The binder covers a surface made of a helix, a short loop and a stretch of strand on a WbuC cupin domain-containing protein, a cupin fold metalloprotein from Sphingomonadaceae. The patch is largely nonpolar, with an arginine in the helix and an aspartate in the loop. Every structure and binding effect described here, however plausible, is computed rather than measured.

Target sequence: MEAIDRTFLETLGRQAAASPRRRQHFNLHTSYADPCQRLVNYLWHDSYIRPHRHSADPKPETLIALQGQMGCIDFDGNGNVVSVVRFGAGSDCAAIIVEPGEWHTVVALTEAAALLEVKAGPFDPSAAKEPALWAAEEGSDAANVYLARLQALFG

Starting binder, a nanobody: EVQLAESGGGLVEPGGSLRLSCAASGRTSGIIYIGWGRQAPGKQRELVATILRGGRTVYVDSVKGRFTISRDNAKNTVYLQMNSLKPEDTAVYYCNAESIINSRASYESWGQGTQVTVSS

Predicted starting complex, target first:
Amino acid sequence: MEAIDRTFLETLGRQAAASPRRRQHFNLHTSYADPCQRLVNYLWHDSYIRPHRHSADPKPETLIALQGQMGCIDFDGNGNVVSVVRFGAGSDCAAIIVEPGEWHTVVALTEAAALLEVKAGPFDPSAAKEPALWAAEEGSDAANVYLARLQALFG
Amino acid sequence: EVQLAESGGGLVEPGGSLRLSCAASGRTSGIIYIGWGRQAPGKQRELVATILRGGRTVYVDSVKGRFTISRDNAKNTVYLQMNSLKPEDTAVYYCNAESIINSRASYESWGQGTQVTVSS
Repeated sequence: MEAIDRTFLETLGRQAAASPRRRQHFNLHTSYADPCQRLVNYLWHDSYIRPHRHSADPKPETLIALQGQMGCIDFDGNGNVVSVVRFGAGSDCAAIIVEPGEWHTVVALTEAAALLEVKAGPFDPSAAKEPALWAAEEGSDAANVYLARLQALFG
Repeated sequence: EVQLAESGGGLVEPGGSLRLSCAASGRTSGIIYIGWGRQAPGKQRELVATILRGGRTVYVDSVKGRFTISRDNAKNTVYLQMNSLKPEDTAVYYCNAESIINSRASYESWGQGTQVTVSS
């Protein structure tokens, strides 16, 4: 038995704090061949995940809040916001399901947040996620403004 | 619907200043933020600055310390004070806003733009 306890999340949070992307994942599976791919992702409030989709390997993704509050945002192909959902602490939503091929991102709405992601394996790393060209690049001059705009969708 | 009208563009020498205005009209009560983007010839439109409903302001690094975004709620008008202008600031400046449609969706509105030219 292994626990995803407070110490586990605190360790991942320290790694996330030191990362240029301000987030860090931990794979719970031992290989990409595992039929059940699971990871824990810890993200700080200033972590910007560029909107993306999984066009080469389209699978539903279940995102379960472990700590803090997050927002999930769906877009159309032109970058218009189609849907927003809060999930996690302080909301009535514990988890969300991203449908295959949807343009989406997740933002932290608290100082930090953590989620469990579950999807079918195997994982093909050569089928990398497709970044949204209408969205600011991670690490770019515009990323902090764009992230703030995305977070503002939630109040 | 929200309509946005920009004004205040013009020709200015390097080091000079301009103040852009964006007057919002229509269904303004649903606006989440108003901001500015700009598009130089042959380039993609880029974000510049944003003022959020609560008054918090955010800027791209290339304009921090030189540009200030502010709001006059009584006039439904947002301003961009641009100081220490450089030739690379030359662009058409567009005002934009994000507005709530319902509890789950929003839409973006853009103005027609105002030309800013920084040249000697």

Residues are numbered sequentially along each chain, not by an antibody scheme. At the start, the binder's Tyr33, Leu47, Thr50 and Asn96 surround target Arg149, while its Ile32 and Glu98 rest on target Leu153. Binder residues 58 to 62 run along the helix to target Asp141, and CDR3 meets the strand. Each variant is made from the working design, the best one so far.

## Variant 1: position 105

In which direction does changing alanine 105 to tyrosine shift affinity? Downward, the prediction says.

In CDR3, Ala105 only grazes target Val81 and Val82. With tyrosine, the binder cannot be placed reliably. The ring may be too bulky to lie beside the strand, so alanine stays.

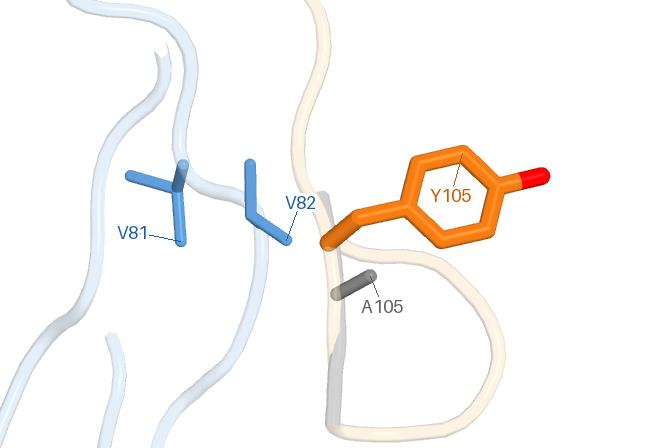
Alanine 105 to tyrosine beside target Val81 and Val82, with the old side chain gray, the new one orange and target residues blue. These views use one predicted model apiece and draw its polar contacts as dashes; the text follows the consensus of the predictions, so the two can differ.

## Variant 2: positions 58 and 106

Do valine 58 to asparagine and serine 106 to methionine together favour or disfavour binding? They are predicted to disfavour it strongly.

Val58 in CDR2 lies against target Asn144, Val145 and Ala148, while Ser106 in CDR3 skims target Val81 and Leu153. The variant has no dependable pose. A polar amide may suit that helix face poorly, but neither edit can be blamed alone, and both are dropped.

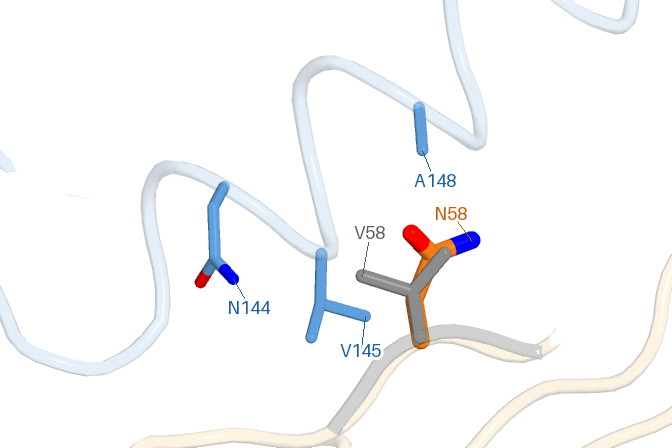
Valine 58 to asparagine, laid onto the earlier pose, with target Asn144, Val145 and Ala148.

## Variant 3: position 58

Does changing valine 58 to leucine strengthen binding? No, predicted binding stays about the same.

Leucine keeps target Ala148 but gives up Asn144 and Val145. Binder Tyr59 loses its backbone hydrogen bond to target Asn144 and binder Thr50 its packing against target Arg149, while binder Leu47 gains target Ala142. Another aliphatic residue seems tolerable without being useful, and valine stays.

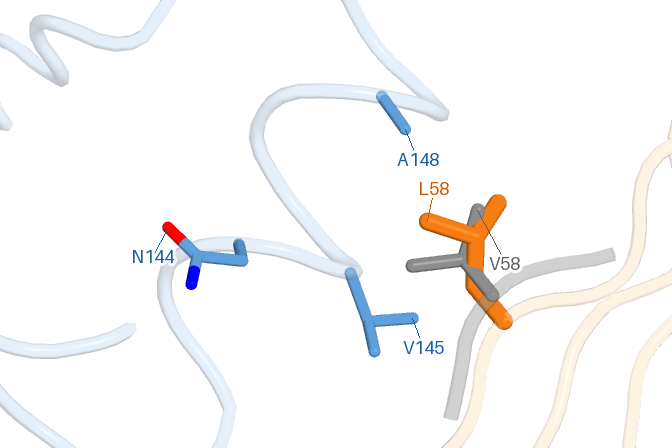
Valine 58 to leucine, with target Asn144, Val145 and Ala148.

## Variant 4: positions 35 and 108

What is your best estimate for glycine 35 to proline with glutamate 108 to glycine? Much weaker binding, by the computed estimate.

Gly35 in CDR1 and Glu108 in CDR3 each just brush target Arg149, and the variant's placement is uncertain. Proline restricts a backbone and glycine loosens it, so the cost may lie in the binder's own shape. Neither edit is kept.

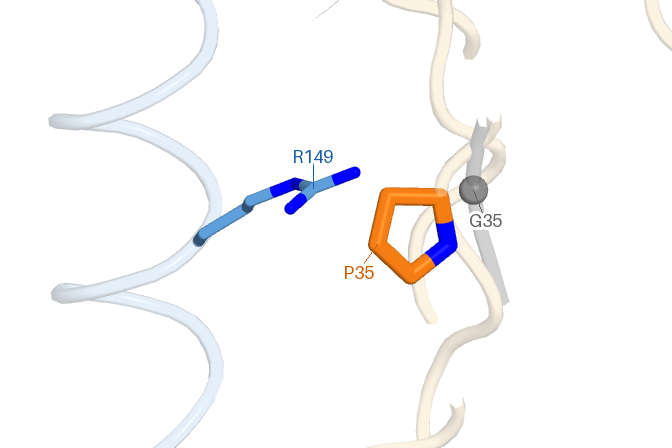
Glycine 35 to proline, laid onto the earlier pose, with target Arg149.

## Variant 5: position 52

Which way does changing leucine 52 to phenylalanine move affinity? Upward; predicted affinity rises.

Leu52 in CDR2 hardly reaches target Ala148 and Ala152. Phenylalanine settles against both and against target Arg149, though binder Val58 slips off target Asn144. The small alanines plausibly leave a shallow shelf that a flat ring covers well. Phe52 joins the working design.

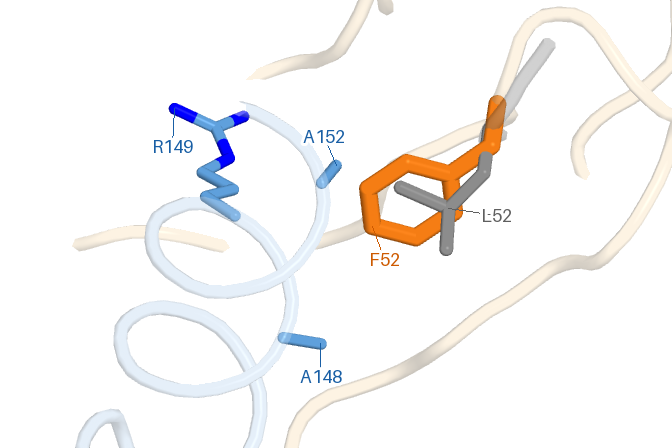
Leucine 52 to phenylalanine, with target Ala148, Arg149 and Ala152.

## Variant 6: position 50

Is binding favoured or disfavoured by changing threonine 50 to proline? It is disfavoured in the prediction.

Thr50 in CDR2 hydrogen-bonds to target Arg149. Proline has no hydroxyl and leans on target Val145 instead. Binder Asn96 also loses its hydrogen bond to the arginine, and binder Leu47 leaves target Tyr146 and Arg149. New packing by the binder's Val58, Val60 and Glu98 apparently cannot compensate, so threonine stays.

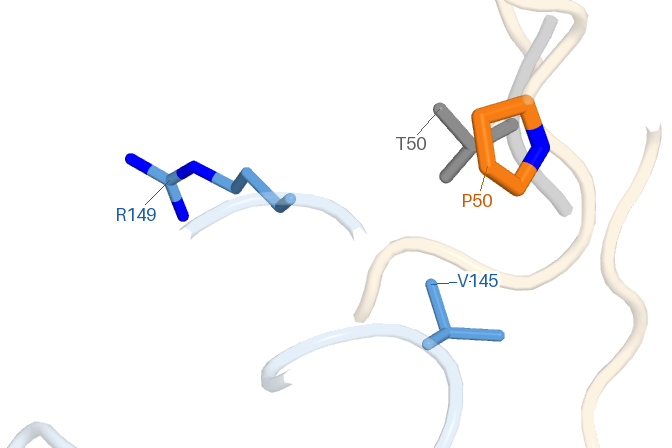
Threonine 50 to proline, with target Val145 and Arg149.

## Variant 7: position 58

Does changing valine 58 to isoleucine tighten binding? No, modelled binding gets weaker.

Here the valine rests on target Val145. Isoleucine adds target Ala148, and binder Val60 also comes against Val145. These gains do not explain the decline, a reminder that extra contact need not help. Valine stays.

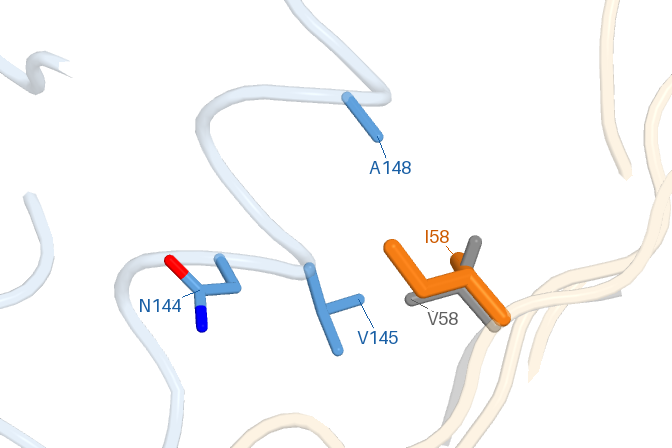
Valine 58 to isoleucine, with target Asn144, Val145 and Ala148.

## Variant 8: positions 33 and 108

Would you expect tyrosine 33 to phenylalanine with glutamate 108 to leucine to strengthen, weaken or preserve binding? The pair strengthens it greatly, by this prediction.

In CDR1, Phe33 lies against target Arg149 as tyrosine does. Leu108 remains at the arginine's fringe and also grazes target Asn80. Binder Val60 gains target Val145, while binder Glu46 comes near the like-charged target Asp141.

Both edits remove polar groups near the interface, which may make it cheaper to shed water there, though their separate shares are unknown. Both enter the working design.

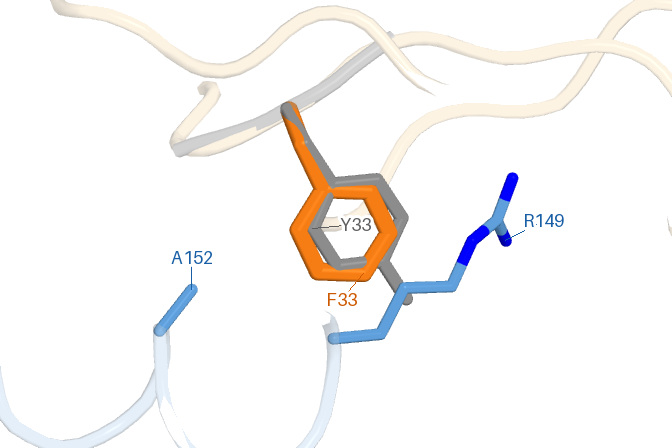
Tyrosine 33 to phenylalanine, with target Arg149 and Ala152.

## Variant 9: position 30

In which direction does changing glycine 30 to serine shift affinity? In neither; expected affinity is about unchanged.

This CDR1 position makes no lasting target contact with either residue, which probably explains its tolerance. Binder Phe33 gains target Ala152, binder Arg104 gains target Ser83, and binder Glu46 moves off target Asp141, without net benefit. Glycine stays.

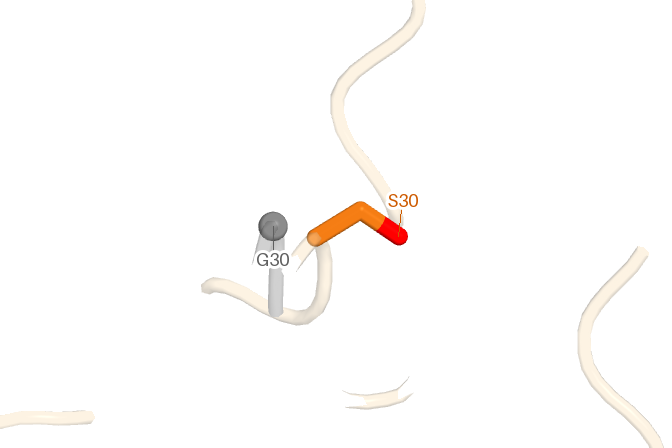
Glycine 30 to serine, with no target residue close enough to draw.

## Variant 10: positions 35 and 98

Do glycine 35 to leucine and glutamate 98 to aspartate favour binding? The prediction is that they heavily disfavour it.

Gly35 sits at the edge of target Arg149, and Glu98 in CDR3 lies on target Leu153. No trustworthy complex emerges for the variant. Leucine might crowd the site, or the shorter aspartate might fall short of its partner. Both edits are discarded.

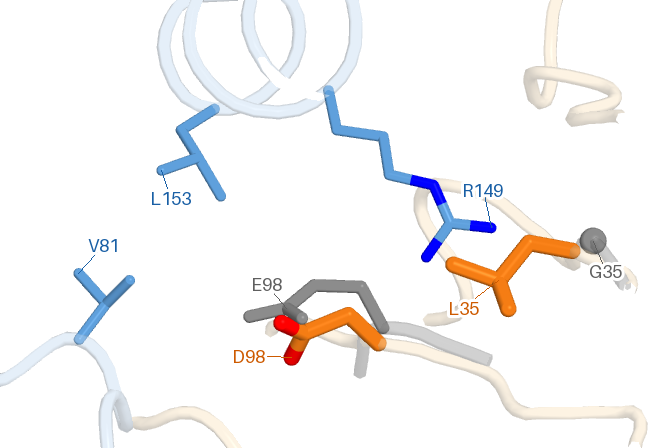
Glutamate 98 to aspartate and glycine 35 to leucine, laid onto the earlier pose, with target Val81, Arg149 and Leu153.

## Variant 11: positions 33 and 104

Does combining phenylalanine 33 to tyrosine with arginine 104 to tyrosine strengthen binding? No, predicted binding gets far weaker.

Phe33 covers target Arg149, and the backbone of Arg104 in CDR3 pairs with that of target Val84. The variant cannot be positioned with confidence. Earlier designs hold a pose with Tyr33, so a disturbed strand pairing is plausible, but the restored hydroxyl may cost something too. Neither edit is kept.

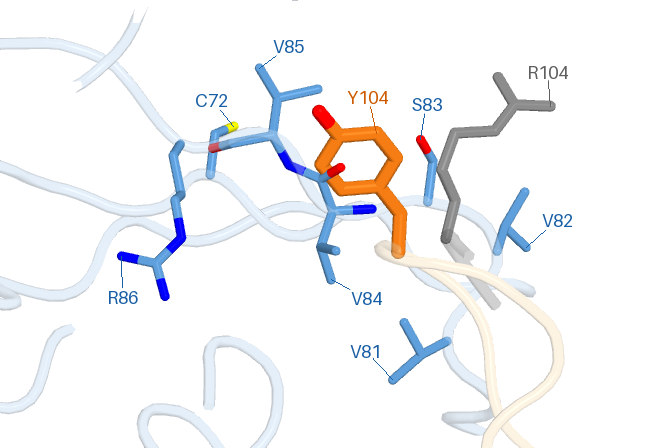
Arginine 104 to tyrosine, laid onto the earlier pose, with target Cys72 and Val81 through Arg86.

## Variant 12: position 98

What is your estimate for changing glutamate 98 to leucine? It weakens computed binding by a large margin.

Leucine still meets target Leu153, but binder Thr50 loses its packing with target Arg149, as does binder Ala105 with target Val82. Binder Ile32 gains target Ala152, and binder Glu46 leaves target Asp141. Since the aspartate-containing variant also fares badly, glutamate's length and charge may both matter. It stays.

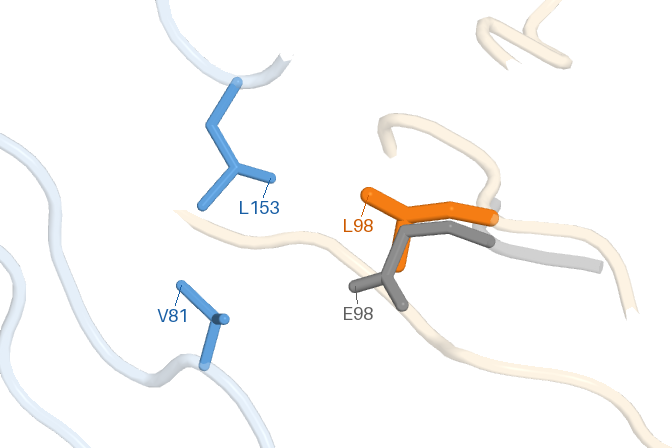
Glutamate 98 to leucine, with target Val81 and Leu153.

## Variant 13: position 33

Which way does changing phenylalanine 33 to isoleucine move affinity? Downward; it is expected to drop.

Both side chains touch target Arg149, and the variant even moves binder Glu46 away from target Asp141. A branched chain presumably cannot match an aromatic face against arginine's flat, charged end. Phenylalanine stays.

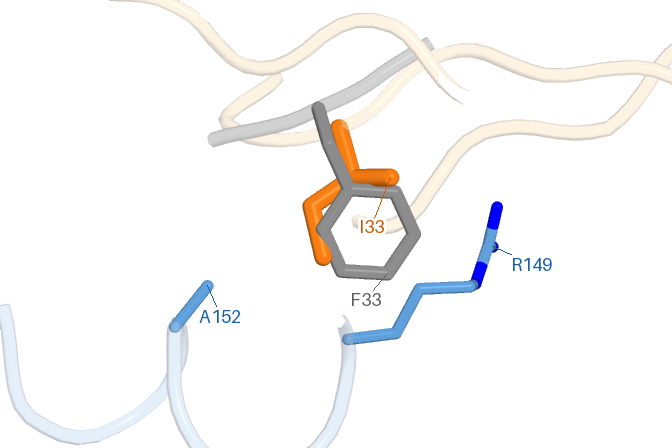
Phenylalanine 33 to isoleucine, with target Arg149 and Ala152.

## Variant 14: position 106

Does changing serine 106 to proline favour or disfavour binding? As modelled, it disfavours binding.

In the working design, Ser106 now makes a backbone hydrogen bond with the backbone of target Val81. Proline, which lacks an amide hydrogen, trades this for packing against target Val81, Val84 and Leu153. The pairing of binder Arg104 with target Val84 also breaks, while binder Ile32 and Phe33 gain target Ala152. Backbone pairing seems worth more than the added packing, and serine stays.

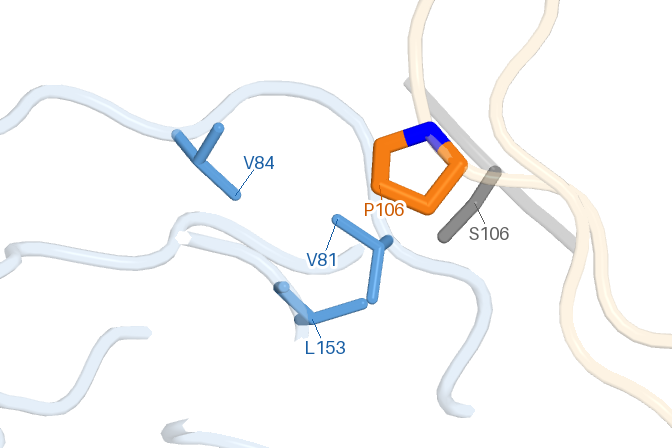
Serine 106 to proline, with target Val81, Val84 and Leu153.

## Variant 15: position 100

Does changing isoleucine 100 to alanine strengthen binding? Yes, it is predicted to.

Neither residue at this CDR3 position holds a steady contact with the target. Binder Ile32 shifts from target Leu153 to Ala152. A smaller side chain may let the loops settle differently, but the contacts do not establish the cause. Ala100 joins the working design.

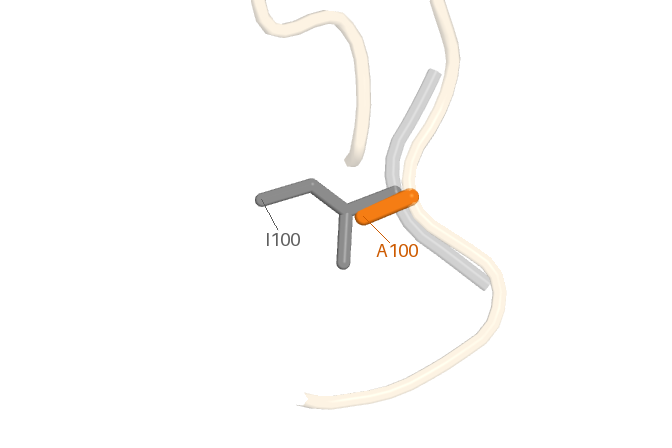
Isoleucine 100 to alanine, with no target residue close enough to draw.

## Variant 16: position 33

Would changing phenylalanine 33 to histidine strengthen, weaken or preserve binding? It weakens it sharply, by the computed estimate.

Phenylalanine lies on target Arg149, whereas the histidine variant finds no reliable pose. Its smaller, more polar ring is probably a poorer partner for a cation, so aromaticity alone seems insufficient. Phenylalanine stays.

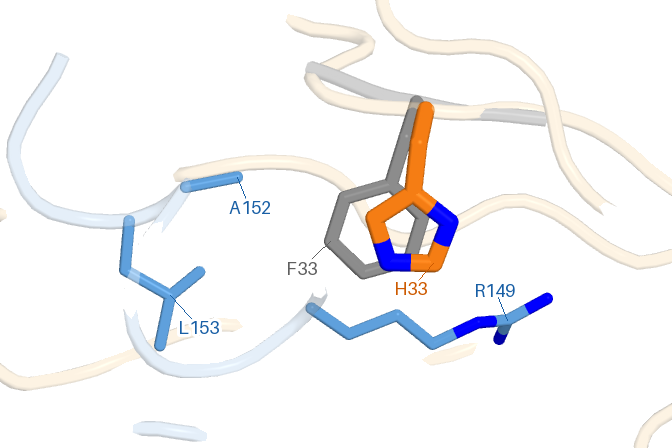
Phenylalanine 33 to histidine, laid onto the earlier pose, with target Arg149, Ala152 and Leu153.

## Variant 17: position 58

In the present working design, which way does changing valine 58 to isoleucine shift affinity? Neither way; predicted affinity is about the same.

Both residues contact target Val145 and Ala148. Binder Tyr59 loses its backbone hydrogen bond to target Asn144, and binder Ala105 parts from target Val82. The same edit is unfavourable in variant 7, so its effect may depend on the surrounding sequence. Valine stays.

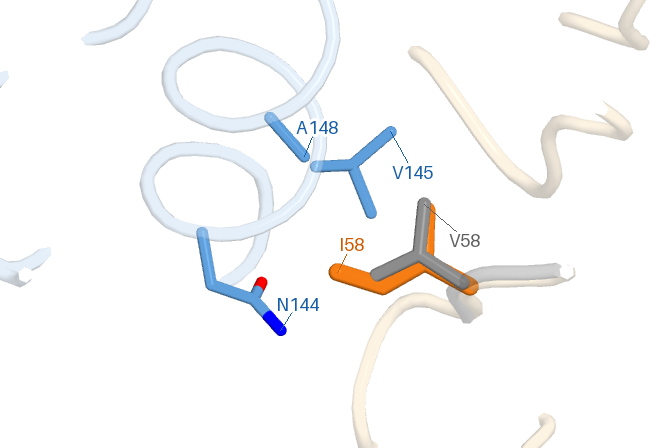
Valine 58 to isoleucine, with target Asn144, Val145 and Ala148.

## What this target wants

The best design overall is variant 15, which carries leucine 52 to phenylalanine, tyrosine 33 to phenylalanine, glutamate 108 to leucine and isoleucine 100 to alanine. Its interface is modelled with confidence, and it is predicted to bind far better than the starting design.

Final sequence: EVQLAESGGGLVEPGGSLRLSCAASGRTSGIIFIGWGRQAPGKQRELVATIFRGGRTVYVDSVKGRFTISRDNAKNTVYLQMNSLKPEDTAVYYCNAESAINSRASYLSWGQGTQVTVSS

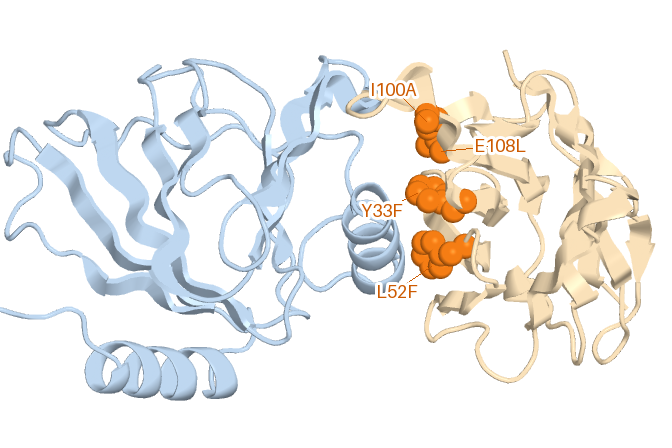
The whole final complex, with the target pale blue, the binder pale orange and side chains that differ from the start as orange spheres.

On the helix, the predictions favour surrounding target Arg149 with nonpolar surface and hydrogen-bond partners. In the binder, that means phenylalanine at 33 and 52, with Leu47, Thr50 and Asn96 retained. Leu108 is favoured in company with Phe33, though it is never tried alone. Glutamate remains the preferred residue at 98, against target Leu153, and nothing tried improves on a compact valine at 58. Binder residues 59 to 62 hold target Asn144 and Asp141, but no edit tests them.

On the strand, the predictions favour backbone pairing of binder Arg104 and Ser106 with target Val84 and Val81. They also favour alanine at binder position 105 and, away from the contact surface, at 100.

They argue against proline at binder positions 50 or 106, isoleucine or histidine at 33, leucine at 98 and tyrosine at 105. Replacing binder Gly35 also looks risky, although that evidence comes only from paired edits.